Client: The target is the ferredoxin component of the naphthalene 1,2-dioxygenase/salicylate 5-hydroxylase system from Pseudomonadota.

Target sequence: MSNWTDVAAEADLFEGAGIPVSPGGRDIALFAVEGEVFATDNLCTHGNARLCDGFVEGHEIECPFHQGRFDLRTGEATLPPCTQPIKVWPVKVEGGRVFLSLG

Starting minibinder: RRYEKLPPRERLREALLEALREVDPSLASPARIPFLVEMLRRGAAEGRKWQGGFSDASPAVRRAGQEAVAEVFERELERAQ

Here is the predicted structure of the unmutated complex.
Amino acid sequence: MSNWTDVAAEADLFEGAGIPVSPGGRDIALFAVEGEVFATDNLCTHGNARLCDGFVEGHEIECPFHQGRFDLRTGEATLPPCTQPIKVWPVKVEGGRVFLSLG
Amino acid sequence: RRYEKLPPRERLREALLEALREVDPSLASPARIPFLVEMLRRGAAEGRKWQGGFSDASPAVRRAGQEAVAEVFERELERAQ
């Protein structure tokens, strides 16, 4: 992946919380966990909920309304009612900035 | 740690409204305050930390909003004991 898009300052991230970014109009959530940054589609695959407002626990994100969970590293659905995976995006952090590979 | 005694909803709503207006009036919206009340109370009841609720806030004020909420909820949770 050679296309990296600058989407946020690393300083805008909070350990254990999500923030939304909208590169190219995509609704993507960023999460900081244990010094690493992860990116997922922001809309929960089960319903109309934004994952950036959910509970972050370990490497899982729990949807705020339906309490399903996804693994932040792989996108795998890890707890019902979520059964379909959520897309994850490649991330790198350089010079205090967060980049995503969009395609 | 799970908490059995939670801040009453109306008390928490008023405290959050006051605190968020001090940070930036735009953070004290009709949609955000009830969402914060329910998620903060759920987190405390289940022994889980929750730091969301500002996904629609501008980046310039999001951190200050989150910090104000955390401070208010910690205070109100203490009072409820």

Consultant: All structures and binding changes here are computational predictions, not observations.

Client: The binder's F35, in helix 2, rests against target D53 and P64. Does F35->Y leave binding unchanged?

Consultant: No, predicted binding goes down. Y35 only grazes target P64 and F65, so the added hydroxyl may keep the ring from settling. The starting design remains the current lead.

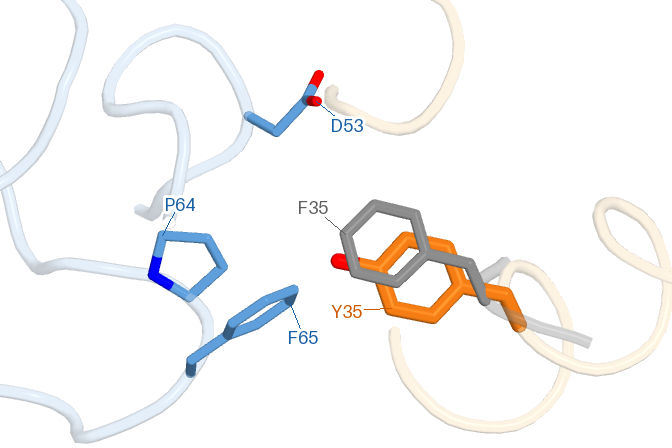
F35->Y beside target D53, P64 and F65, with the old side chain gray, the new one orange and target residues blue. In every panel, a dashed line is a polar contact in that particular model; a bond that most other predictions lack is treated as absent in the text.

Client: What does F35->Y do to the strength of the complex when paired with E22->Q, at a helix 1 position with no lasting target contact?

Consultant: The pair is predicted to weaken it. No reliable pose emerges, though the result agrees with the tyrosine's effect alone.

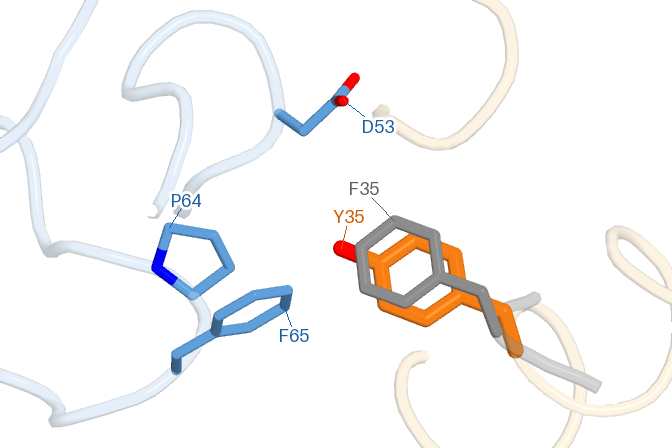
F35->Y with target D53, P64 and F65.

Client: Binder Q66, in helix 3, lies against target F14. Is Q66->R deleterious to binding?

Consultant: No, it is predicted to be advantageous, and it joins the current lead. R66 stays on target F14 and adds a hydrogen bond to the backbone of target G18, probably thanks to arginine's longer reach. Binder Q51 also gains a hydrogen bond to the target's E15 backbone and contact with A17.

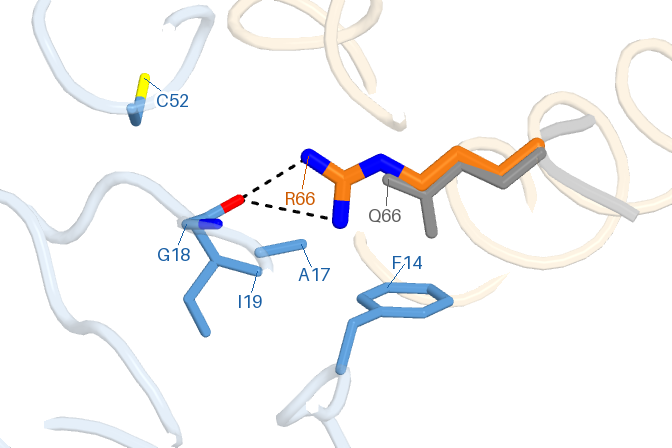
Q66->R among target F14, A17, G18 and I19.

Client: What happens to affinity with F35->D, R48->A and K49->R? F35 now touches target D53, P64 and F65. In the binder's loop, R48 lies on target F55 and forms salt bridges with E57 and E62, while K49 just brushes F55.

Consultant: Predicted affinity falls sharply, with no dependable pose. Alanine cannot form salt bridges, and aspartate could repel target D53, but this round cannot separate the causes.

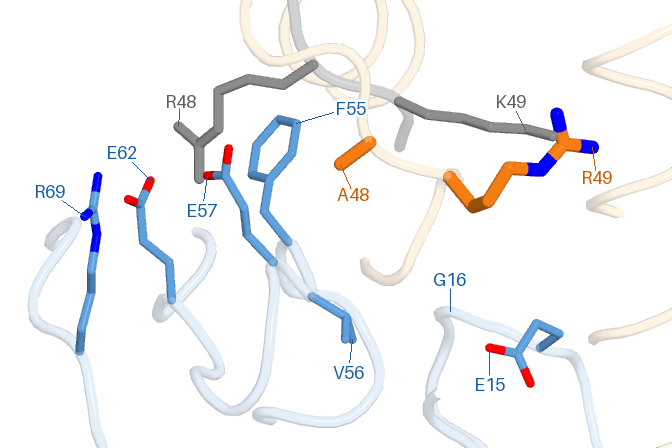
R48->A and K49->R overlaid on the earlier pose, near target F55, E57 and E62.

Client: Do R48->K, S55->A and R79->A leave binding unchanged? R48 has those salt bridges, loop residue S55 hydrogen-bonds to target D53, and R79 in helix 3 has no stable contact.

Consultant: No, computed binding goes up, and all three are carried forward. K48 keeps the bridge to target E62 and rests on F55 and E57, still near the positive R69. A55 trades its hydrogen bond for contact with target P20, whose nonpolar ring plausibly suits a methyl group. No single change can take the credit.

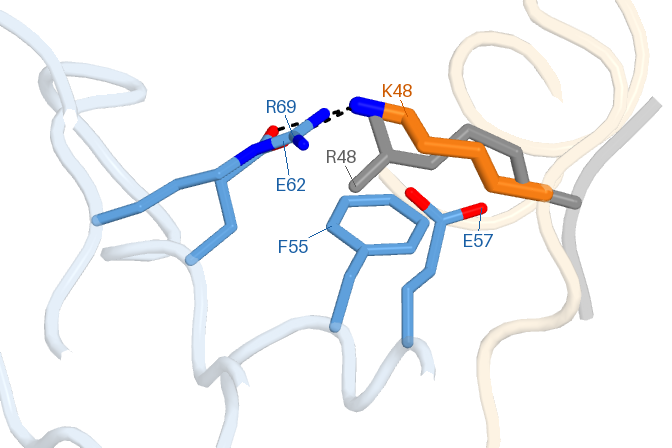
R48->K with target F55, E57, E62 and R69.

Client: What do K48->R, Q51->N and R66->L do to the strength of the complex? K48 pairs with target E62, Q51 bonds to the target backbone at E15 and G16, and R66 touches target F14 and G18.

Consultant: They weaken it greatly in the model. R48 regains its bridge to target E57, but N51 only skims target A17, and L66 keeps just F14. The lost backbone hydrogen bonds are a likely cause: asparagine is shorter than glutamine, and leucine's side chain has no donor.

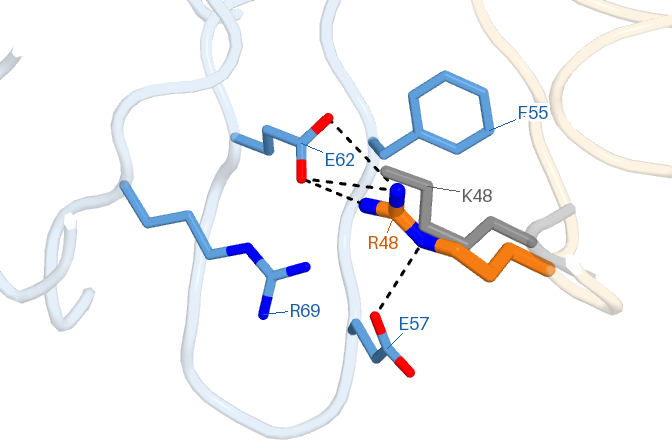
K48->R with target F55, E57, E62 and R69.

Client: The backbone of binder G53, in the loop, hydrogen-bonds to target D53. R63, in helix 3, bonds to the target's A11 backbone and leans on F14. Are G53->L and R63->Q deleterious?

Consultant: Yes, severely so by prediction, and the binder cannot be placed with confidence. Leucine may crowd the loop, or glutamine may fall short of target A11.

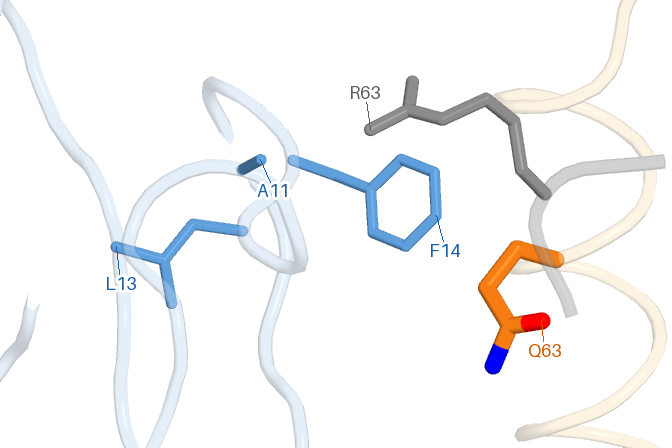
R63->Q overlaid on the earlier pose, near target A11, L13 and F14.

Client: What happens to affinity with the loop changes G47->R, K48->N and Q51->Y? G47 grazes target E57, K48 bridges to target E62, and Q51 holds the target backbone.

Consultant: Expected affinity drops steeply. Without a trustworthy pose, I can only suggest that losing lysine's charge and adding bulk nearby disrupts the loop's fit.

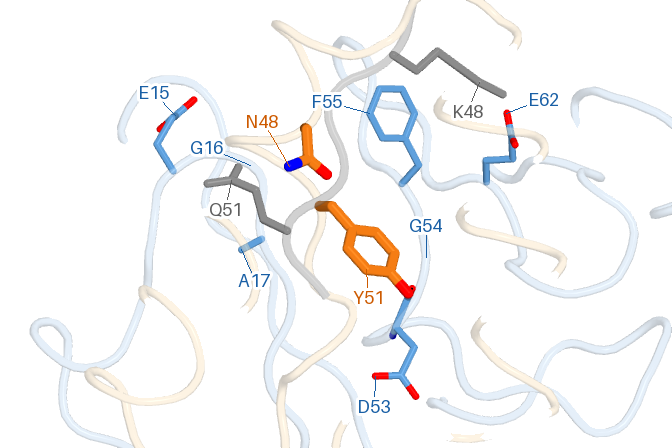
Q51->Y and K48->N near target E15, G16, F55 and E62.

Client: Neither L17 in the binder's helix 1 nor P34 in helix 2 touches the target consistently. Do L17->R and P34->D leave binding unchanged?

Consultant: No, predicted binding goes up, and both enter the current lead. Neither new residue makes a lasting contact, and binder F35 loses its contact with target P64, so the interface does not explain the gain.

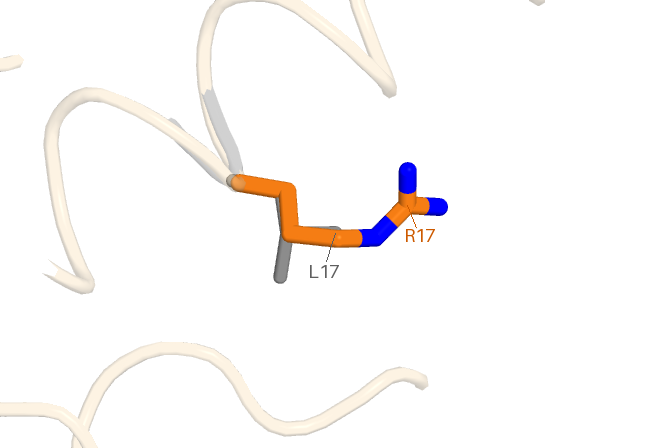
L17->R, with no target residue close enough to draw.

Client: What does R63->P do to the complex, given that R63 engages target A11 and F14?

Consultant: It is predicted to weaken it greatly, leaving no reliable pose. Proline cannot donate arginine's hydrogen bond and may also distort helix 3.

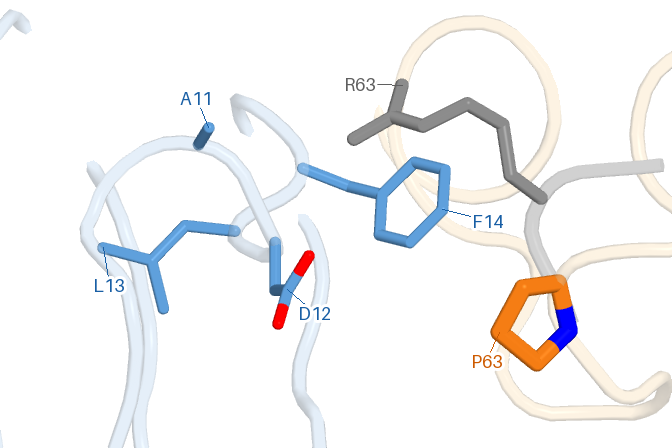
R63->P overlaid on the earlier pose, near target A11, D12 and F14.

Client: Are F35->P, A55->K and R62->V deleterious? F35 sits on target D53 and F65, A55 on target P20, and R62, in helix 3, on target F14 and I19.

Consultant: Yes, modelled binding is far worse, and the pose is uncertain. Proline could disturb helix 2, lysine could be too large beside target P20, and valine lacks arginine's reach. Any of these might contribute.

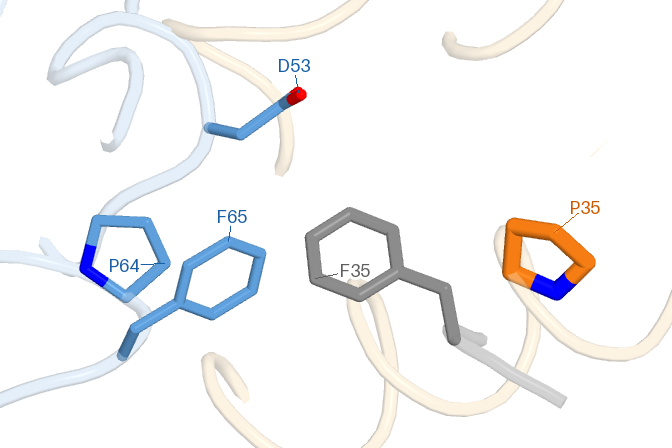
F35->P overlaid on the earlier pose, near target D53, P64 and F65.

Client: What happens to affinity with G43->I and W50->N? G43, in helix 2, brushes target F55. W50, in the loop, rests on that ring and hydrogen-bonds to the backbone of target D53.

Consultant: Computed affinity falls a long way, with no convincing pose. Asparagine probably cannot replace tryptophan's broad aromatic surface, and isoleucine may not fit where glycine does.

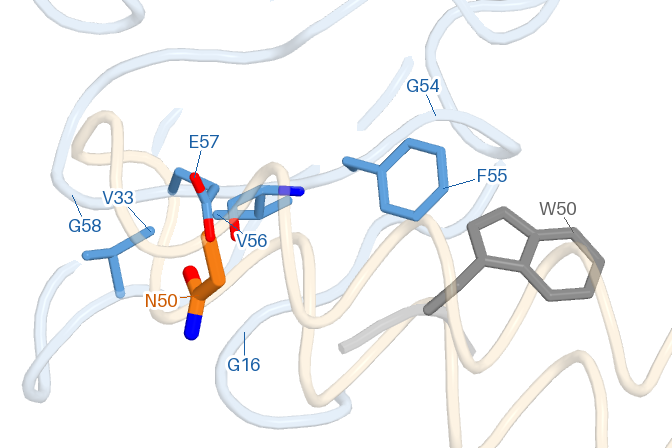
W50->N overlaid on the earlier pose, near target G54, F55 and V56.

Client: Binder Q51 bonds to the target's E15 backbone and touches A17. Does Q51->G leave binding unchanged?

Consultant: No, predicted binding goes down. G51 makes a backbone-to-backbone hydrogen bond with target G16, but binder P59 loses target D12, and binder R62 loses target F14 and I19. Glutamine may help hold both the loop and helix 3 against the target.

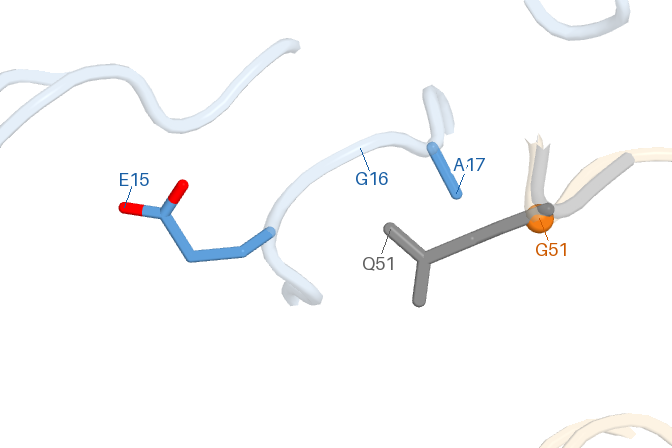
Q51->G with target E15, G16 and A17.

Client: What do F35->M, K48->L and K49->V do to the strength of the complex? F35 contacts target D53 and F65, K48 pairs with target E62, and K49 skims target F55.

Consultant: The prediction is a much weaker complex with no settled pose. Leucine cannot keep the salt bridge, a plausible cause, although the other changes may matter too.

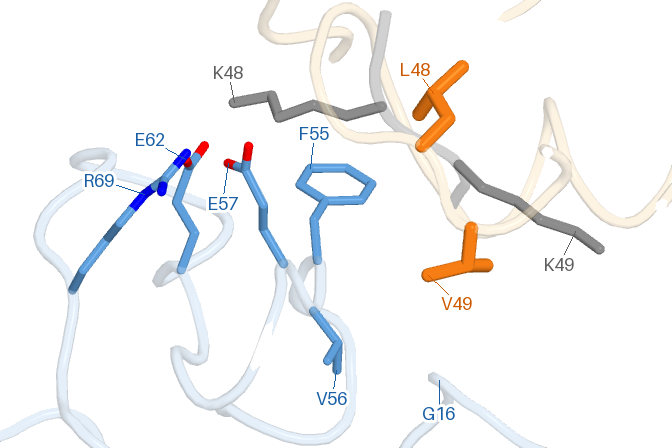
K48->L and K49->V near target F55, E57 and E62.

Client: Are R42->V and W50->Y deleterious? R42, in helix 2, lies on target F55 and Q67, bridges to E62 and bonds to the P64 backbone. W50 engages target D53 and F55.

Consultant: Yes, they are predicted to be. Y50 preserves tryptophan's contacts, whereas V42 scarcely reaches target F55. Binder Q51 and G53 also lose their hydrogen bonds, and binder R62 leaves target I19. That points toward the missing arginine, without isolating it.

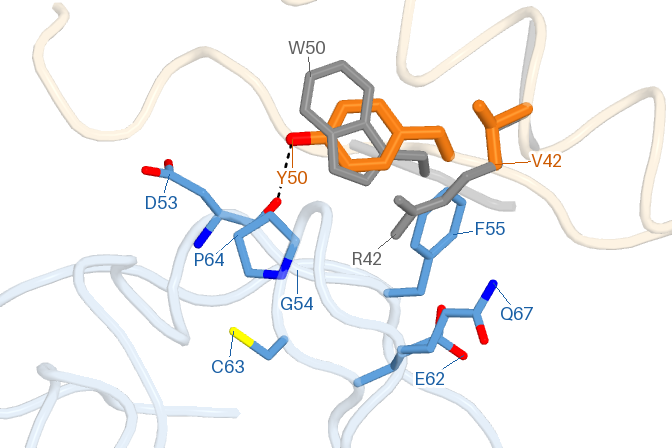
W50->Y and R42->V near target D53, F55, E62 and P64.

Client: What happens to affinity with F35->Y, A55->S and R66->D? F35 touches target D53 and F65, A55 touches target P20, and R66 holds target F14 and G18.

Consultant: Predicted affinity falls sharply, and no pose is dependable. The tyrosine is unfavorable alone in the starting design, and aspartate presumably forfeits the hydrogen bond to target G18.

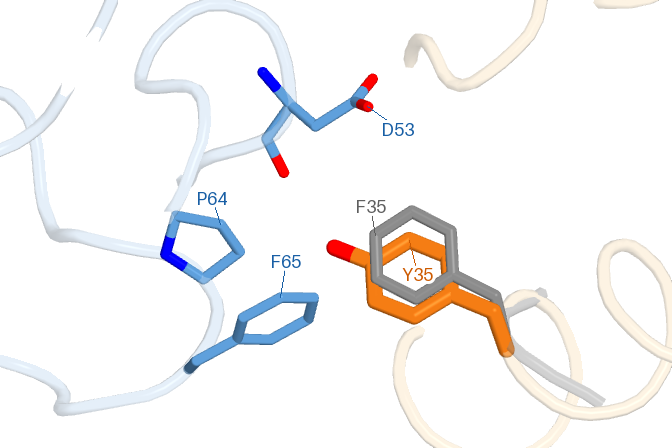
F35->Y overlaid on the earlier pose, near target D53, P64 and F65.

Client: Which design comes out best?

Consultant: The one carrying L17->R, P34->D, R48->K, S55->A, Q66->R and R79->A. It is predicted to bind far better than the start, with a confidently modelled interface.

Final sequence: RRYEKLPPRERLREALREALREVDPSLASPARIDFLVEMLRRGAAEGKKWQGGFADASPAVRRAGREAVAEVFERELEAAQ

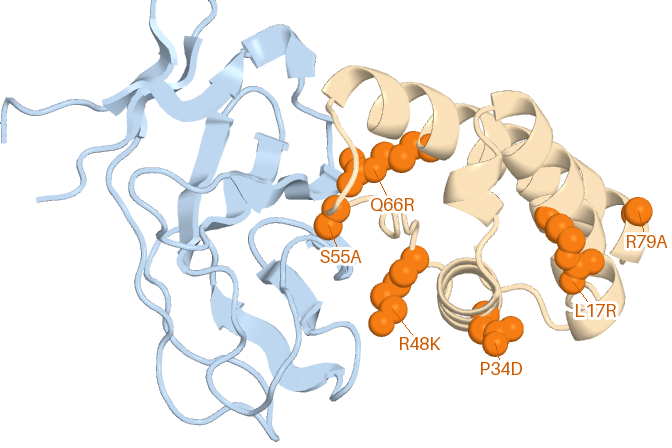
The final complex, with the target pale blue, the binder pale orange and side chains that differ from the start as orange spheres.

Client: What does this target want from a binder?

Consultant: The predictions favor covering two target rings, F55 and F14, with side chains that also make polar contacts nearby. Around target F55, that means binder R42 and K48, both long, positive and paired with target E62, plus an aromatic hydrogen-bond donor at 50, with M39 adding nonpolar contact. Around target F14, it means arginines at binder 62, 63 and 66, the latter two reaching the target backbone.

Elsewhere on the binder, they favor phenylalanine at 35, glutamine at 51, and small residues at 53 and 55. R17, D34 and A79 accompany gains without lasting target contacts.

Single changes argue against tyrosine at 35, glycine at 51 and proline at 63. Combined changes suggest, less firmly, avoiding loss of positive charge at 42, 48 or 66, and extra bulk at 43, 53 or 55.